# Fitting a nanobody to a GLPGLI family protein

The surface this nanobody covers is a patchwork of helices and loops, with aromatic side chains, an acidic stretch and exposed lysines. It belongs to a GLPGLI family protein from Flavobacterium ardleyense, possibly just one domain of it. Every structure and binding effect here is computed rather than measured.

Target: MKRYHMKHIILFFLLVQSFLVFSQYKSGRIEYNLVIGHDEKLANDEKFKFVLESAIEGAKLISFDLVFNNESSFFKKKESLENENTGYAEAMSGAKDCYYNIKNGIEKIKQIDNYTGHFVIKYNDETKWELSEETKIIDNYICYKAISTQIVINSKSTFTHPVIAWYCPSIPFSYGPKGYTGLPGLILELQVRHIKWGATKISLSTENKIIDEPTKGKVVTEEEYKNIVIKGSPTF

Starting nanobody: DVQLQESGGGLVQAGGSLRLSCAASGSFLGSMILGWWRQAPGKEREFVARITRDGSTYLADSVKGRFTISIDSAENTLALQMNRLKPEDTAVYYCFALNYPLYWGQGTQVTVSS

The two are predicted to dock like this:
Amino acid sequence: MKRYHMKHIILFFLLVQSFLVFSQYKSGRIEYNLVIGHDEKLANDEKFKFVLESAIEGAKLISFDLVFNNESSFFKKKESLENENTGYAEAMSGAKDCYYNIKNGIEKIKQIDNYTGHFVIKYNDETKWELSEETKIIDNYICYKAISTQIVINSKSTFTHPVIAWYCPSIPFSYGPKGYTGLPGLILELQVRHIKWGATKISLSTENKIIDEPTKGKVVTEEEYKNIVIKGSPTF
Amino acid sequence: DVQLQESGGGLVQAGGSLRLSCAASGSFLGSMILGWWRQAPGKEREFVARITRDGSTYLADSVKGRFTISIDSAENTLALQMNRLKPEDTAVYYCFALNYPLYWGQGTQVTVSS
Repeated sequence: MKRYHMKHIILFFLLVQSFLVFSQYKSGRIEYNLVIGHDEKLANDEKFKFVLESAIEGAKLISFDLVFNNESSFFKKKESLENENTGYAEAMSGAKDCYYNIKNGIEKIKQIDNYTGHFVIKYNDETKWELSEETKIIDNYICYKAISTQIVINSKSTFTHPVIAWYCPSIPFSYGPKGYTGLPGLILELQVRHIKWGATKISLSTENKIIDEPTKGKVVTEEEYKNIVIKGSPTF
Repeated sequence: DVQLQESGGGLVQAGGSLRLSCAASGSFLGSMILGWWRQAPGKEREFVARITRDGSTYLADSVKGRFTISIDSAENTLALQMNRLKPEDTAVYYCFALNYPLYWGQGTQVTVSS
């Protein structure tokens, strides 16, 4: 009886000690690849089938960096070769948008460039996670599944896309790709509908690294940005 | 709901120039990608050029150095400048906008006589 309790107390203490060791890291960098998968609705749309096939191929040339510290994170596409196909992959996945997140901040920052200028969009994150006990191993890390939904509003309807994240508690930073945050560990794999960001390289450091908030461009809300790109167009 | 309208096609002699325009309504400036495809009789559709939201361009090898793609944000138009035209450039030219969903124009005929 007491021997079993002492063994479990010792094991629990060792597990807690492991978490304390990981709290010594001050910064990191995660490299992600991009995978655009098959989607039956898009593949059966004759106008879009062609774009989907090009995006699937173009995604193979695309990767991202997530750099982070205890205060913030920055997610950006890496420089890469460009071809016809990469443009479709970038358009479908939003790969050229950059994301800056303050630790535990509700307000998030997205940086967008378009033909009218440079924009810094401030928005509120409403992502709600349903946590699961399902696990898998990514790059020798034990990861747990979390589920959410992406709400999509177009001119005719509101619909949702599934969001699946695999987060790693051993890396106790609540960040991820594409501005997804709020999980008790770093997101090593994110999937939204048929598009997946997967970690390919994990670099952790005991040195702090300063991560600058993006400030180049006109600071706007999401609503202000929509009005600029829709209402600011000249009539023909 | 974006509506696209091409203009500027026609008949031109080899070595000549044409400028195609694609005008749009709605969320044109919010499009992730704008571009041009072409289709010659009896052939499959061929990519010509695209411009992404950030202004980056890419042209097919067959038209590099001869064609230029651009956005006129003041006029809300997509343009394709076609120089040193060849009979092989004869096709119907379509503009498209990728802004979920994908939008296509109705096409404009370009005919290059030898």

Residues are numbered sequentially along each chain, without an antibody numbering scheme. Each trial mutates the binder, starting from the best design so far.

## Trial 1: F28->S

F28, in CDR1, only grazes target Y115. Would F28->S strengthen the predicted grip?

Result: No, it weakens it, and the model finds no reliable pose. So light a contact hardly explains this; the ring may help shape CDR1. F28 stays.

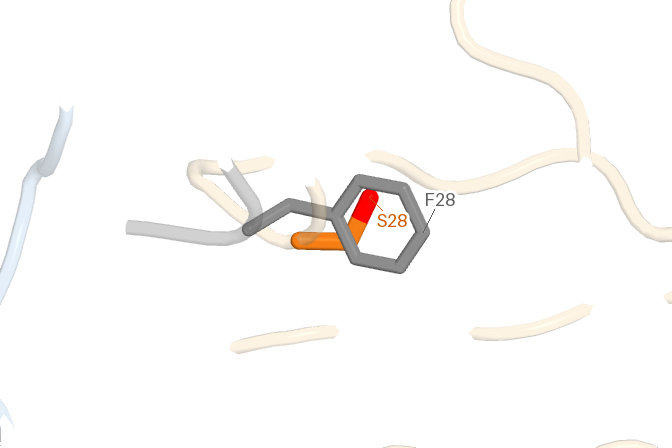
F28->S, with no target residue near enough to draw; close-ups show old side chains in gray, new ones in orange and target residues in blue. Throughout, dashed lines are the polar contacts of just the one model drawn; a bond that most other predictions lack is treated as absent in the text.

## Trial 2: Y58->I + L98->V

Y58, in CDR2, lies against target N83 and E84, while L98, in CDR3, meets target F48, V51 and A91. Does Y58->I + L98->V show enhanced affinity?

Result: No, predicted affinity is diminished, and placement becomes uncertain. Both smaller side chains may leave gaps, though neither can be blamed alone. Neither is kept.

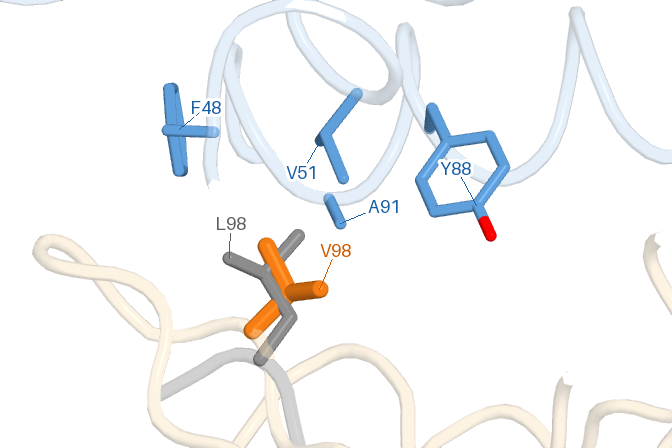
L98->V beside target F48, V51, Y88 and A91.

## Trial 3: R50->S + Y58->N

In CDR2, R50 hydrogen-bonds to the backbone of target N83 and touches target G87; Y58 covers target N83 and E84. Would R50->S + Y58->N hurt binding?

Result: Yes, it's predicted to hurt, and no convincing pose emerges. Serine and asparagine can form hydrogen bonds but may lack the reach. The pair is dropped.

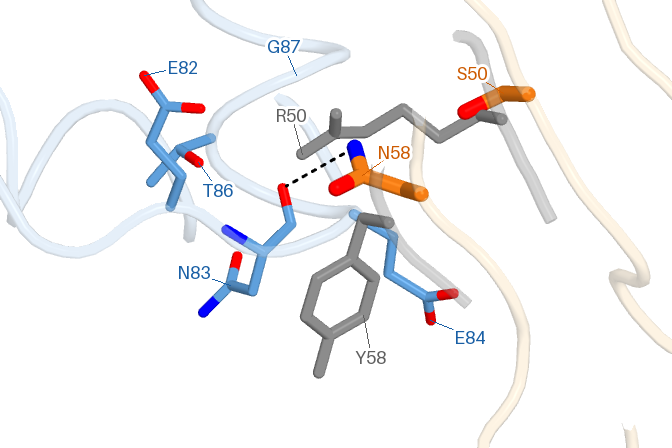
R50->S + Y58->N near target E82, N83, E84, T86 and G87.

## Trial 4: L102->Q

L102, in CDR3, rests on target K47 and F48. Which direction does binding move with L102->Q?

Result: Nowhere; the prediction stays about flat, so L102 remains. Glutamine makes no lasting contact, but the pose shifts. Binder L29 gains a backbone hydrogen bond to target Y115 and binder D54 meets target D113, perhaps compensating.

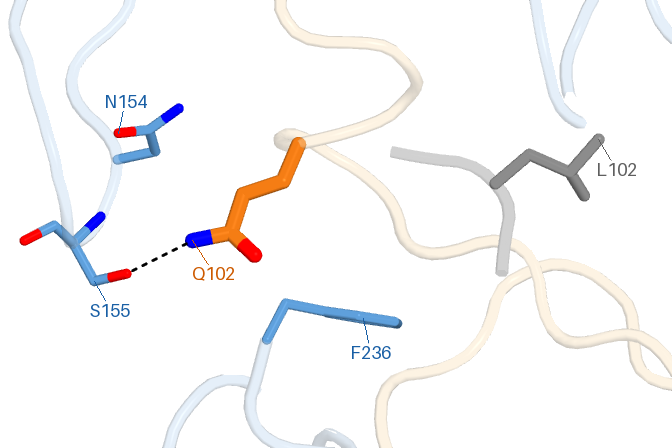
L102->Q near target N154, S155 and F236, with the old binder laid onto the new pose.

## Trial 5: G30->A

G30, in CDR1, brushes target V229. Suppose G30->A were present. Would this be a poorer binder?

Result: No, a better one in the model, and it becomes the best design so far. Alanine still only brushes V229. Elsewhere, binder R50 hydrogen-bonds to target T86, binder Y58 reaches target E82, and binder P101 settles on target K47 as L102 leaves K47 and F48. Alanine is less flexible than glycine and may steady the loop.

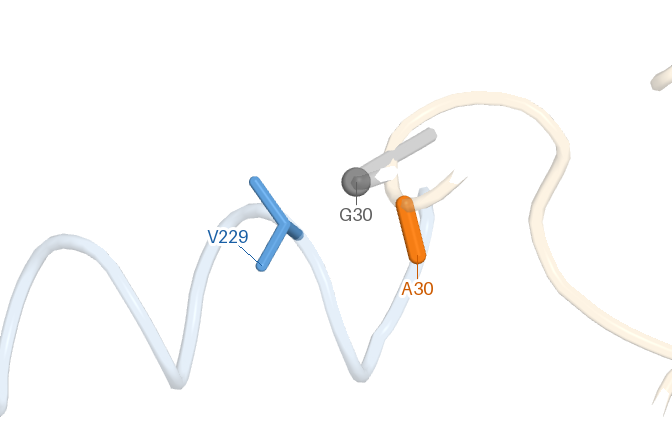
G30->A beside target V229.

## Trial 6: R50->Y + I51->G

R50 now forms a salt bridge with target E82 and hydrogen-bonds to target T86 and the backbone of N83 and E84. Its neighbor I51 skims target Y115. Would R50->Y + I51->G tighten the grip?

Result: No, the predicted grip is far weaker, and both are discarded. In a shifted pose, tyrosine bonds to the backbone of target E84 and Y88, and the glycine backbone bonds to target Y115. The salt bridge is gone, however, and losing isoleucine may also loosen the nanobody's own packing.

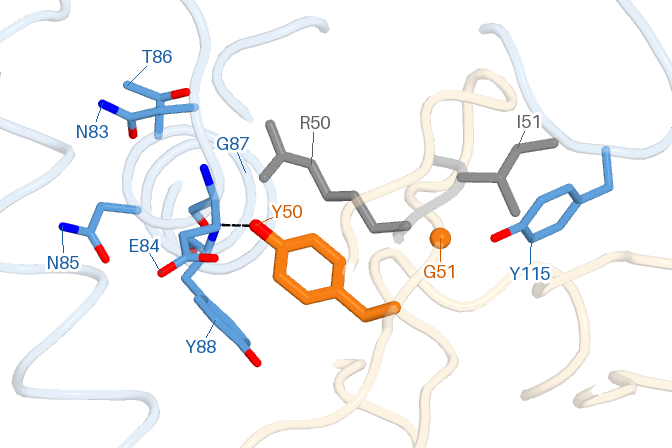
R50->Y + I51->G with target N83 through Y88 and Y115.

## Trial 7: S31->R

S31, in CDR1, makes a backbone hydrogen bond to target Y115. Does the S31->R variant gain affinity?

Result: No, computed affinity falls, so serine stays. Arginine finds no stable partner, binder L34 loses target Y115, and binder P101 loses target K47. A backbone bond needs no particular side chain, so arginine's bulk or charge probably displaces the loop.

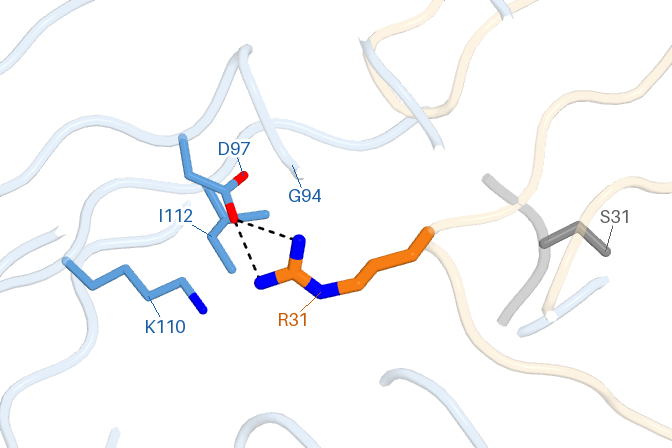
S31->R near target G94, D97, K110 and I112, with the old binder laid onto the new pose.

## Trial 8: S56->V + Y103->K

S56, in CDR2, has slight contact with target K96, as does Y103, in CDR3, with target K47. Would S56->V + Y103->K hurt how the binder sticks?

Result: Yes, it's predicted to hurt badly, leaving no dependable pose. Valine removes a hydroxyl near one target lysine, and the new lysine may repel the other. Either could be responsible, and neither is retained.

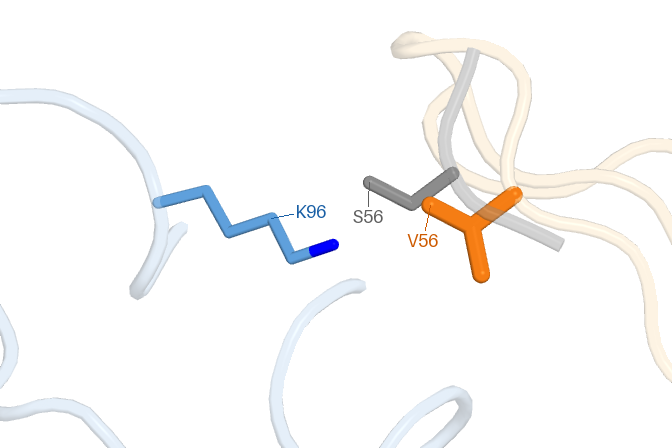
S56->V beside target K96.

## Trial 9: P101->Y

P101, in CDR3, sits against target K47 and F48. Which way does binding move with P101->Y?

Result: Sharply downward in the prediction, so proline stays. The pose shifts, and tyrosine only glances off target F48, F159, H161 and R193. Binder R50 loses its bond to target T86, and binder Y58 loses target E82. Proline's compact, rigid ring probably sets a turn that fits this surface.

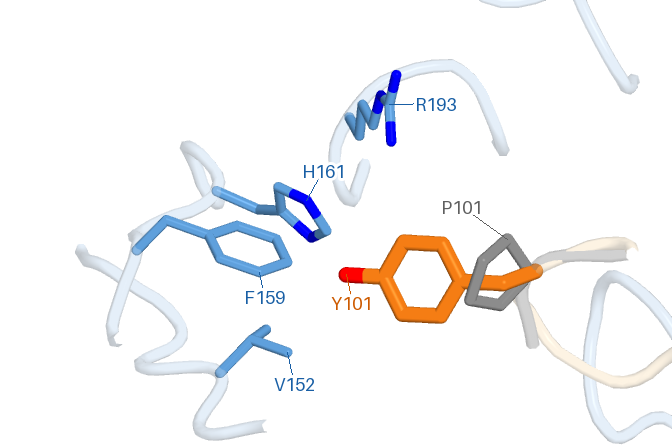
P101->Y near target V152, F159, H161 and R193, with the old binder laid onto the new pose.

## Trial 10: A30->V + Y58->L

A30 lightly touches target V229, and Y58 spans target E82, N83 and E84. With A30->V + Y58->L present, would the binder be poorer?

Result: Yes, far poorer by prediction, with no trustworthy pose. Valine may crowd CDR1, or leucine may suit the polar stretch less well than tyrosine. The effects cannot be separated, and both are dropped.

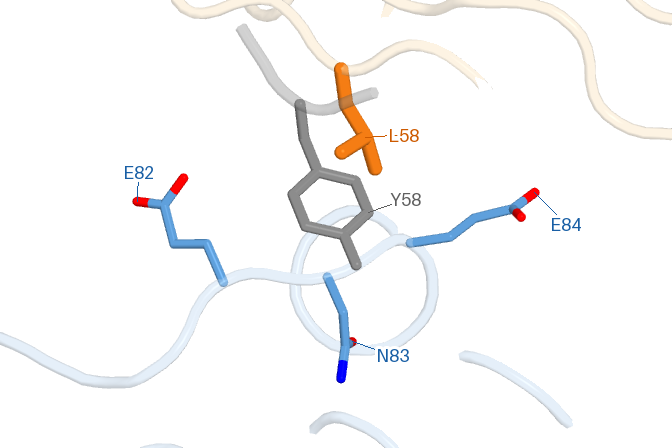
Y58->L beside target E82, N83 and E84.

## Trial 11: N99->Q

N99, in CDR3, has no persistent contact with the target. Would N99->Q strengthen the binder's hold?

Result: Yes, it strengthens predicted binding and is carried forward. Glutamine has no lasting contact either, so the effect seems indirect, perhaps through loop shape. Binder Y100 gains target P234 and F236, and binder L29 gains target N114. Meanwhile, binder L34 leaves target Y115, and binder R53 loses its salt bridge with target D97.

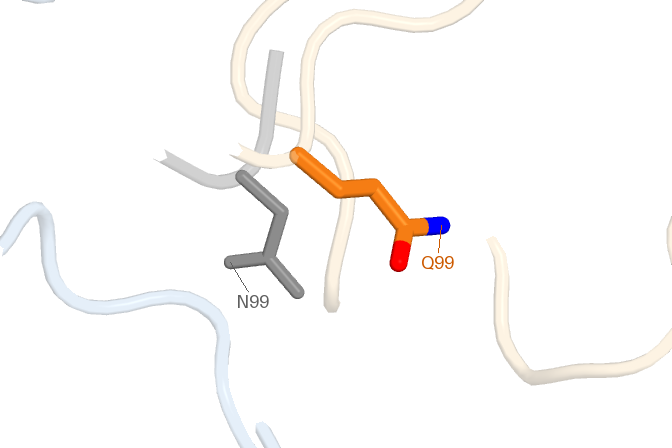
N99->Q, with no target residue near enough to draw.

## Trial 12: R53->S

R53, in CDR2, leans on target N114 and shares a backbone-to-backbone hydrogen bond with target Y115. Does R53->S enhance affinity?

Result: No, modelled affinity is comparable, and the best design so far stands. Serine preserves the backbone bond and nestles against Y115. With its salt bridge already gone, the arginine side chain apparently adds little.

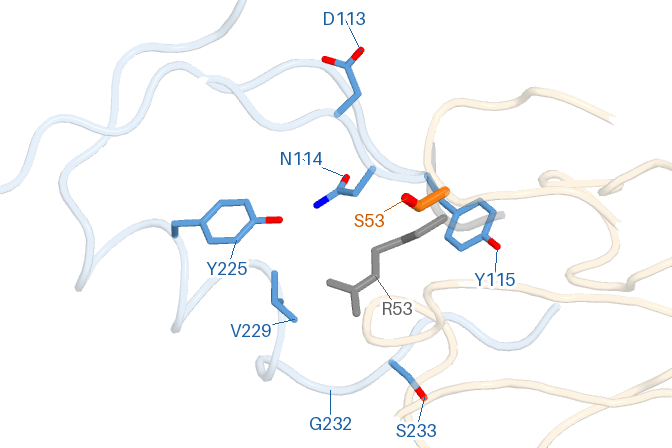
R53->S near target D113, N114, Y115 and V229.

## Trial 13: R53->S + Y100->G

R53 still meets target N114 and Y115. Y100, in CDR3, contacts target F48, A91, P234 and F236 and hydrogen-bonds to the backbone of target A91 and M92. Would R53->S + Y100->G hurt binding?

Result: No, it should actually help, according to the model, and both mutations are kept. Serine again holds Y115, glycine merely grazes F48, and binder S31 regains its backbone bond to Y115. Since R53->S alone changes little, the gain probably comes from Y100->G or the pairing. The lost contacts don't explain it; glycine may let CDR3 sit with less strain.

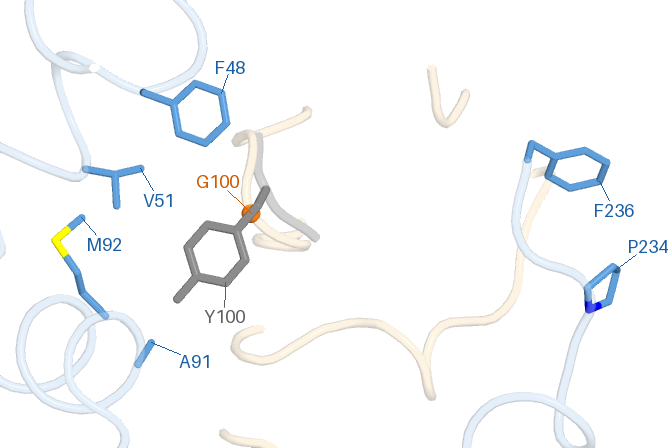
Y100->G near target F48, V51, A91, M92, P234 and F236.

## Trial 14: L102->Q

L102 now lies on target F50 and V51, its backbone hydrogen-bonded to that of target K47. Where does L102->Q take binding this time?

Result: Steeply downward, as computed, so leucine stays. Glutamine keeps F50 but loses V51 and the backbone bond. The same mutation is about neutral in trial 4, which suggests that leucine matters more once it is seated on this hydrophobic pair.

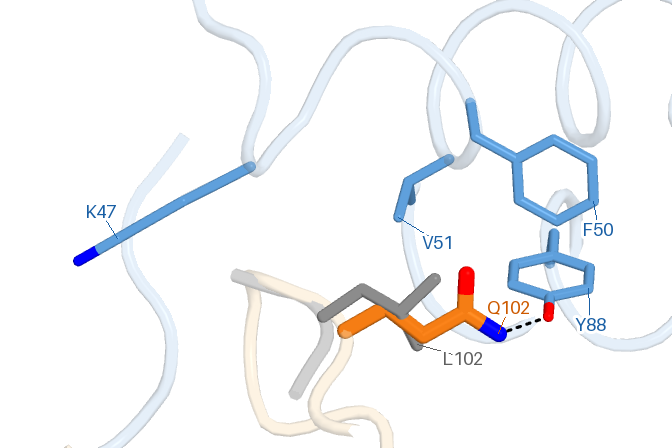
L102->Q with target K47, F50, V51 and Y88.

## Trial 15: S31->R + Y58->R

S31 has its backbone bond to target Y115, and Y58 rests on target E82 and N83. Suppose S31->R + Y58->R were present. Would binding be poorer?

Result: Yes, much poorer in the prediction, and the binder cannot be placed reliably. Either long, charged side chain could disturb the fit. The pair is set aside.

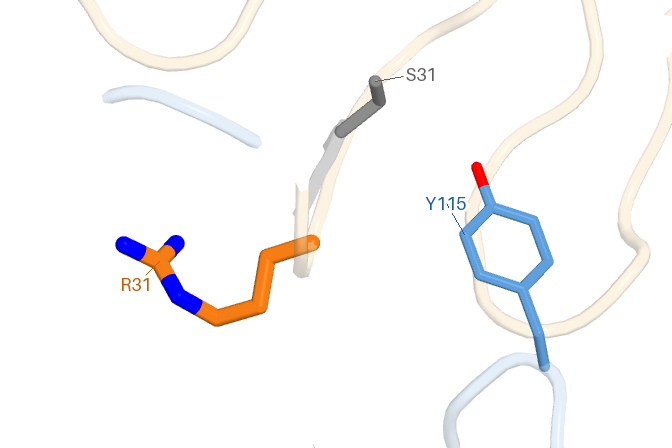
S31->R beside target Y115, with the variant laid onto the earlier design's pose.

## Trial 16: S31->R

S31 again starts with its backbone bonded to target Y115. Would S31->R alone strengthen the grip?

Result: No, it greatly weakens the predicted grip and leaves the pose unresolved. As in trial 7, arginine seems a poor fit where CDR1 approaches Y115 closely. Serine remains.

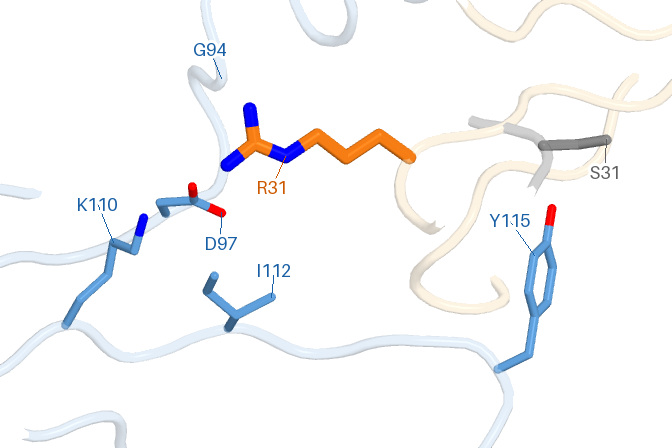
S31->R near target G94, D97, K110, I112 and Y115, with the variant laid onto the earlier design's pose.

## Trial 17: Y58->R

Y58 lies along target E82 and N83. Does Y58->R alone raise affinity?

Result: No, predicted affinity is much diminished, with no credible pose, so tyrosine stays. A positive charge might seem to suit E82, but binder R50 already pairs with it. The flat ring probably matters more, consistent with every variant that replaces it faring worse.

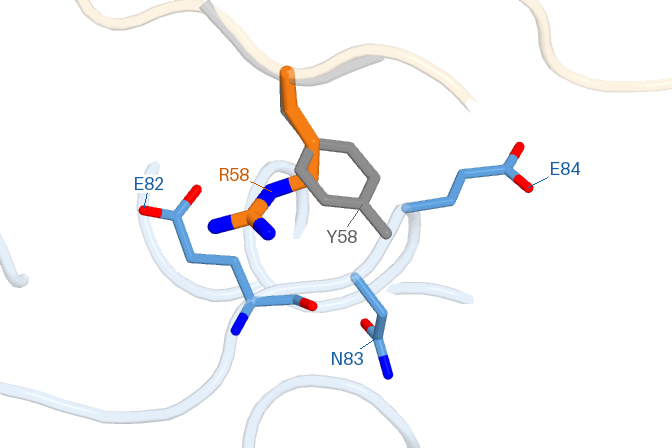
Y58->R near target E82, N83 and E84, with the variant laid onto the earlier design's pose.

## The final design

The overall best comes from trial 13 and carries G30->A + R53->S + N99->Q + Y100->G. It is predicted to bind far better than the start, with a confidently modelled interface.

Final nanobody: DVQLQESGGGLVQAGGSLRLSCAASGSFLASMILGWWRQAPGKEREFVARITSDGSTYLADSVKGRFTISIDSAENTLALQMNRLKPEDTAVYYCFALQGPLYWGQGTQVTVSS

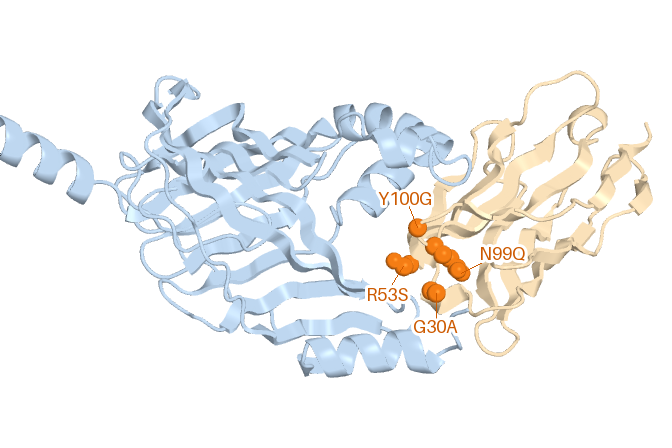
The final complex, with the target in pale blue, the binder in pale orange and side chains that differ from the start as orange spheres.

## What this target wants

At the acidic stretch, target E82 to E84, the predictions favor arginine at binder position 50 for a salt bridge and backbone hydrogen bonds, alongside tyrosine at 58. At target Y115, they favor close backbone bonding from positions 31 and 53, where serine suits both. Binder T52 and D54 offer target K96 a hydrogen bond and a salt bridge, though neither is tested by mutation.

On the helical surface, the modelled interface relies on nonpolar side chains: binder L102 on target F50 and V51, L98 on target V51 and Y88, and P101 on target K47 and F48. The untested binder residues M32, I33 and W37 add further packing.

Positions with little contact matter too, probably through loop shape. The predictions favor F28, A30, Q99 and, together with S53, G100. They argue against arginine at 31 or 58, tyrosine at 101, serine at 28, and glutamine at 102 once leucine is seated on the helix.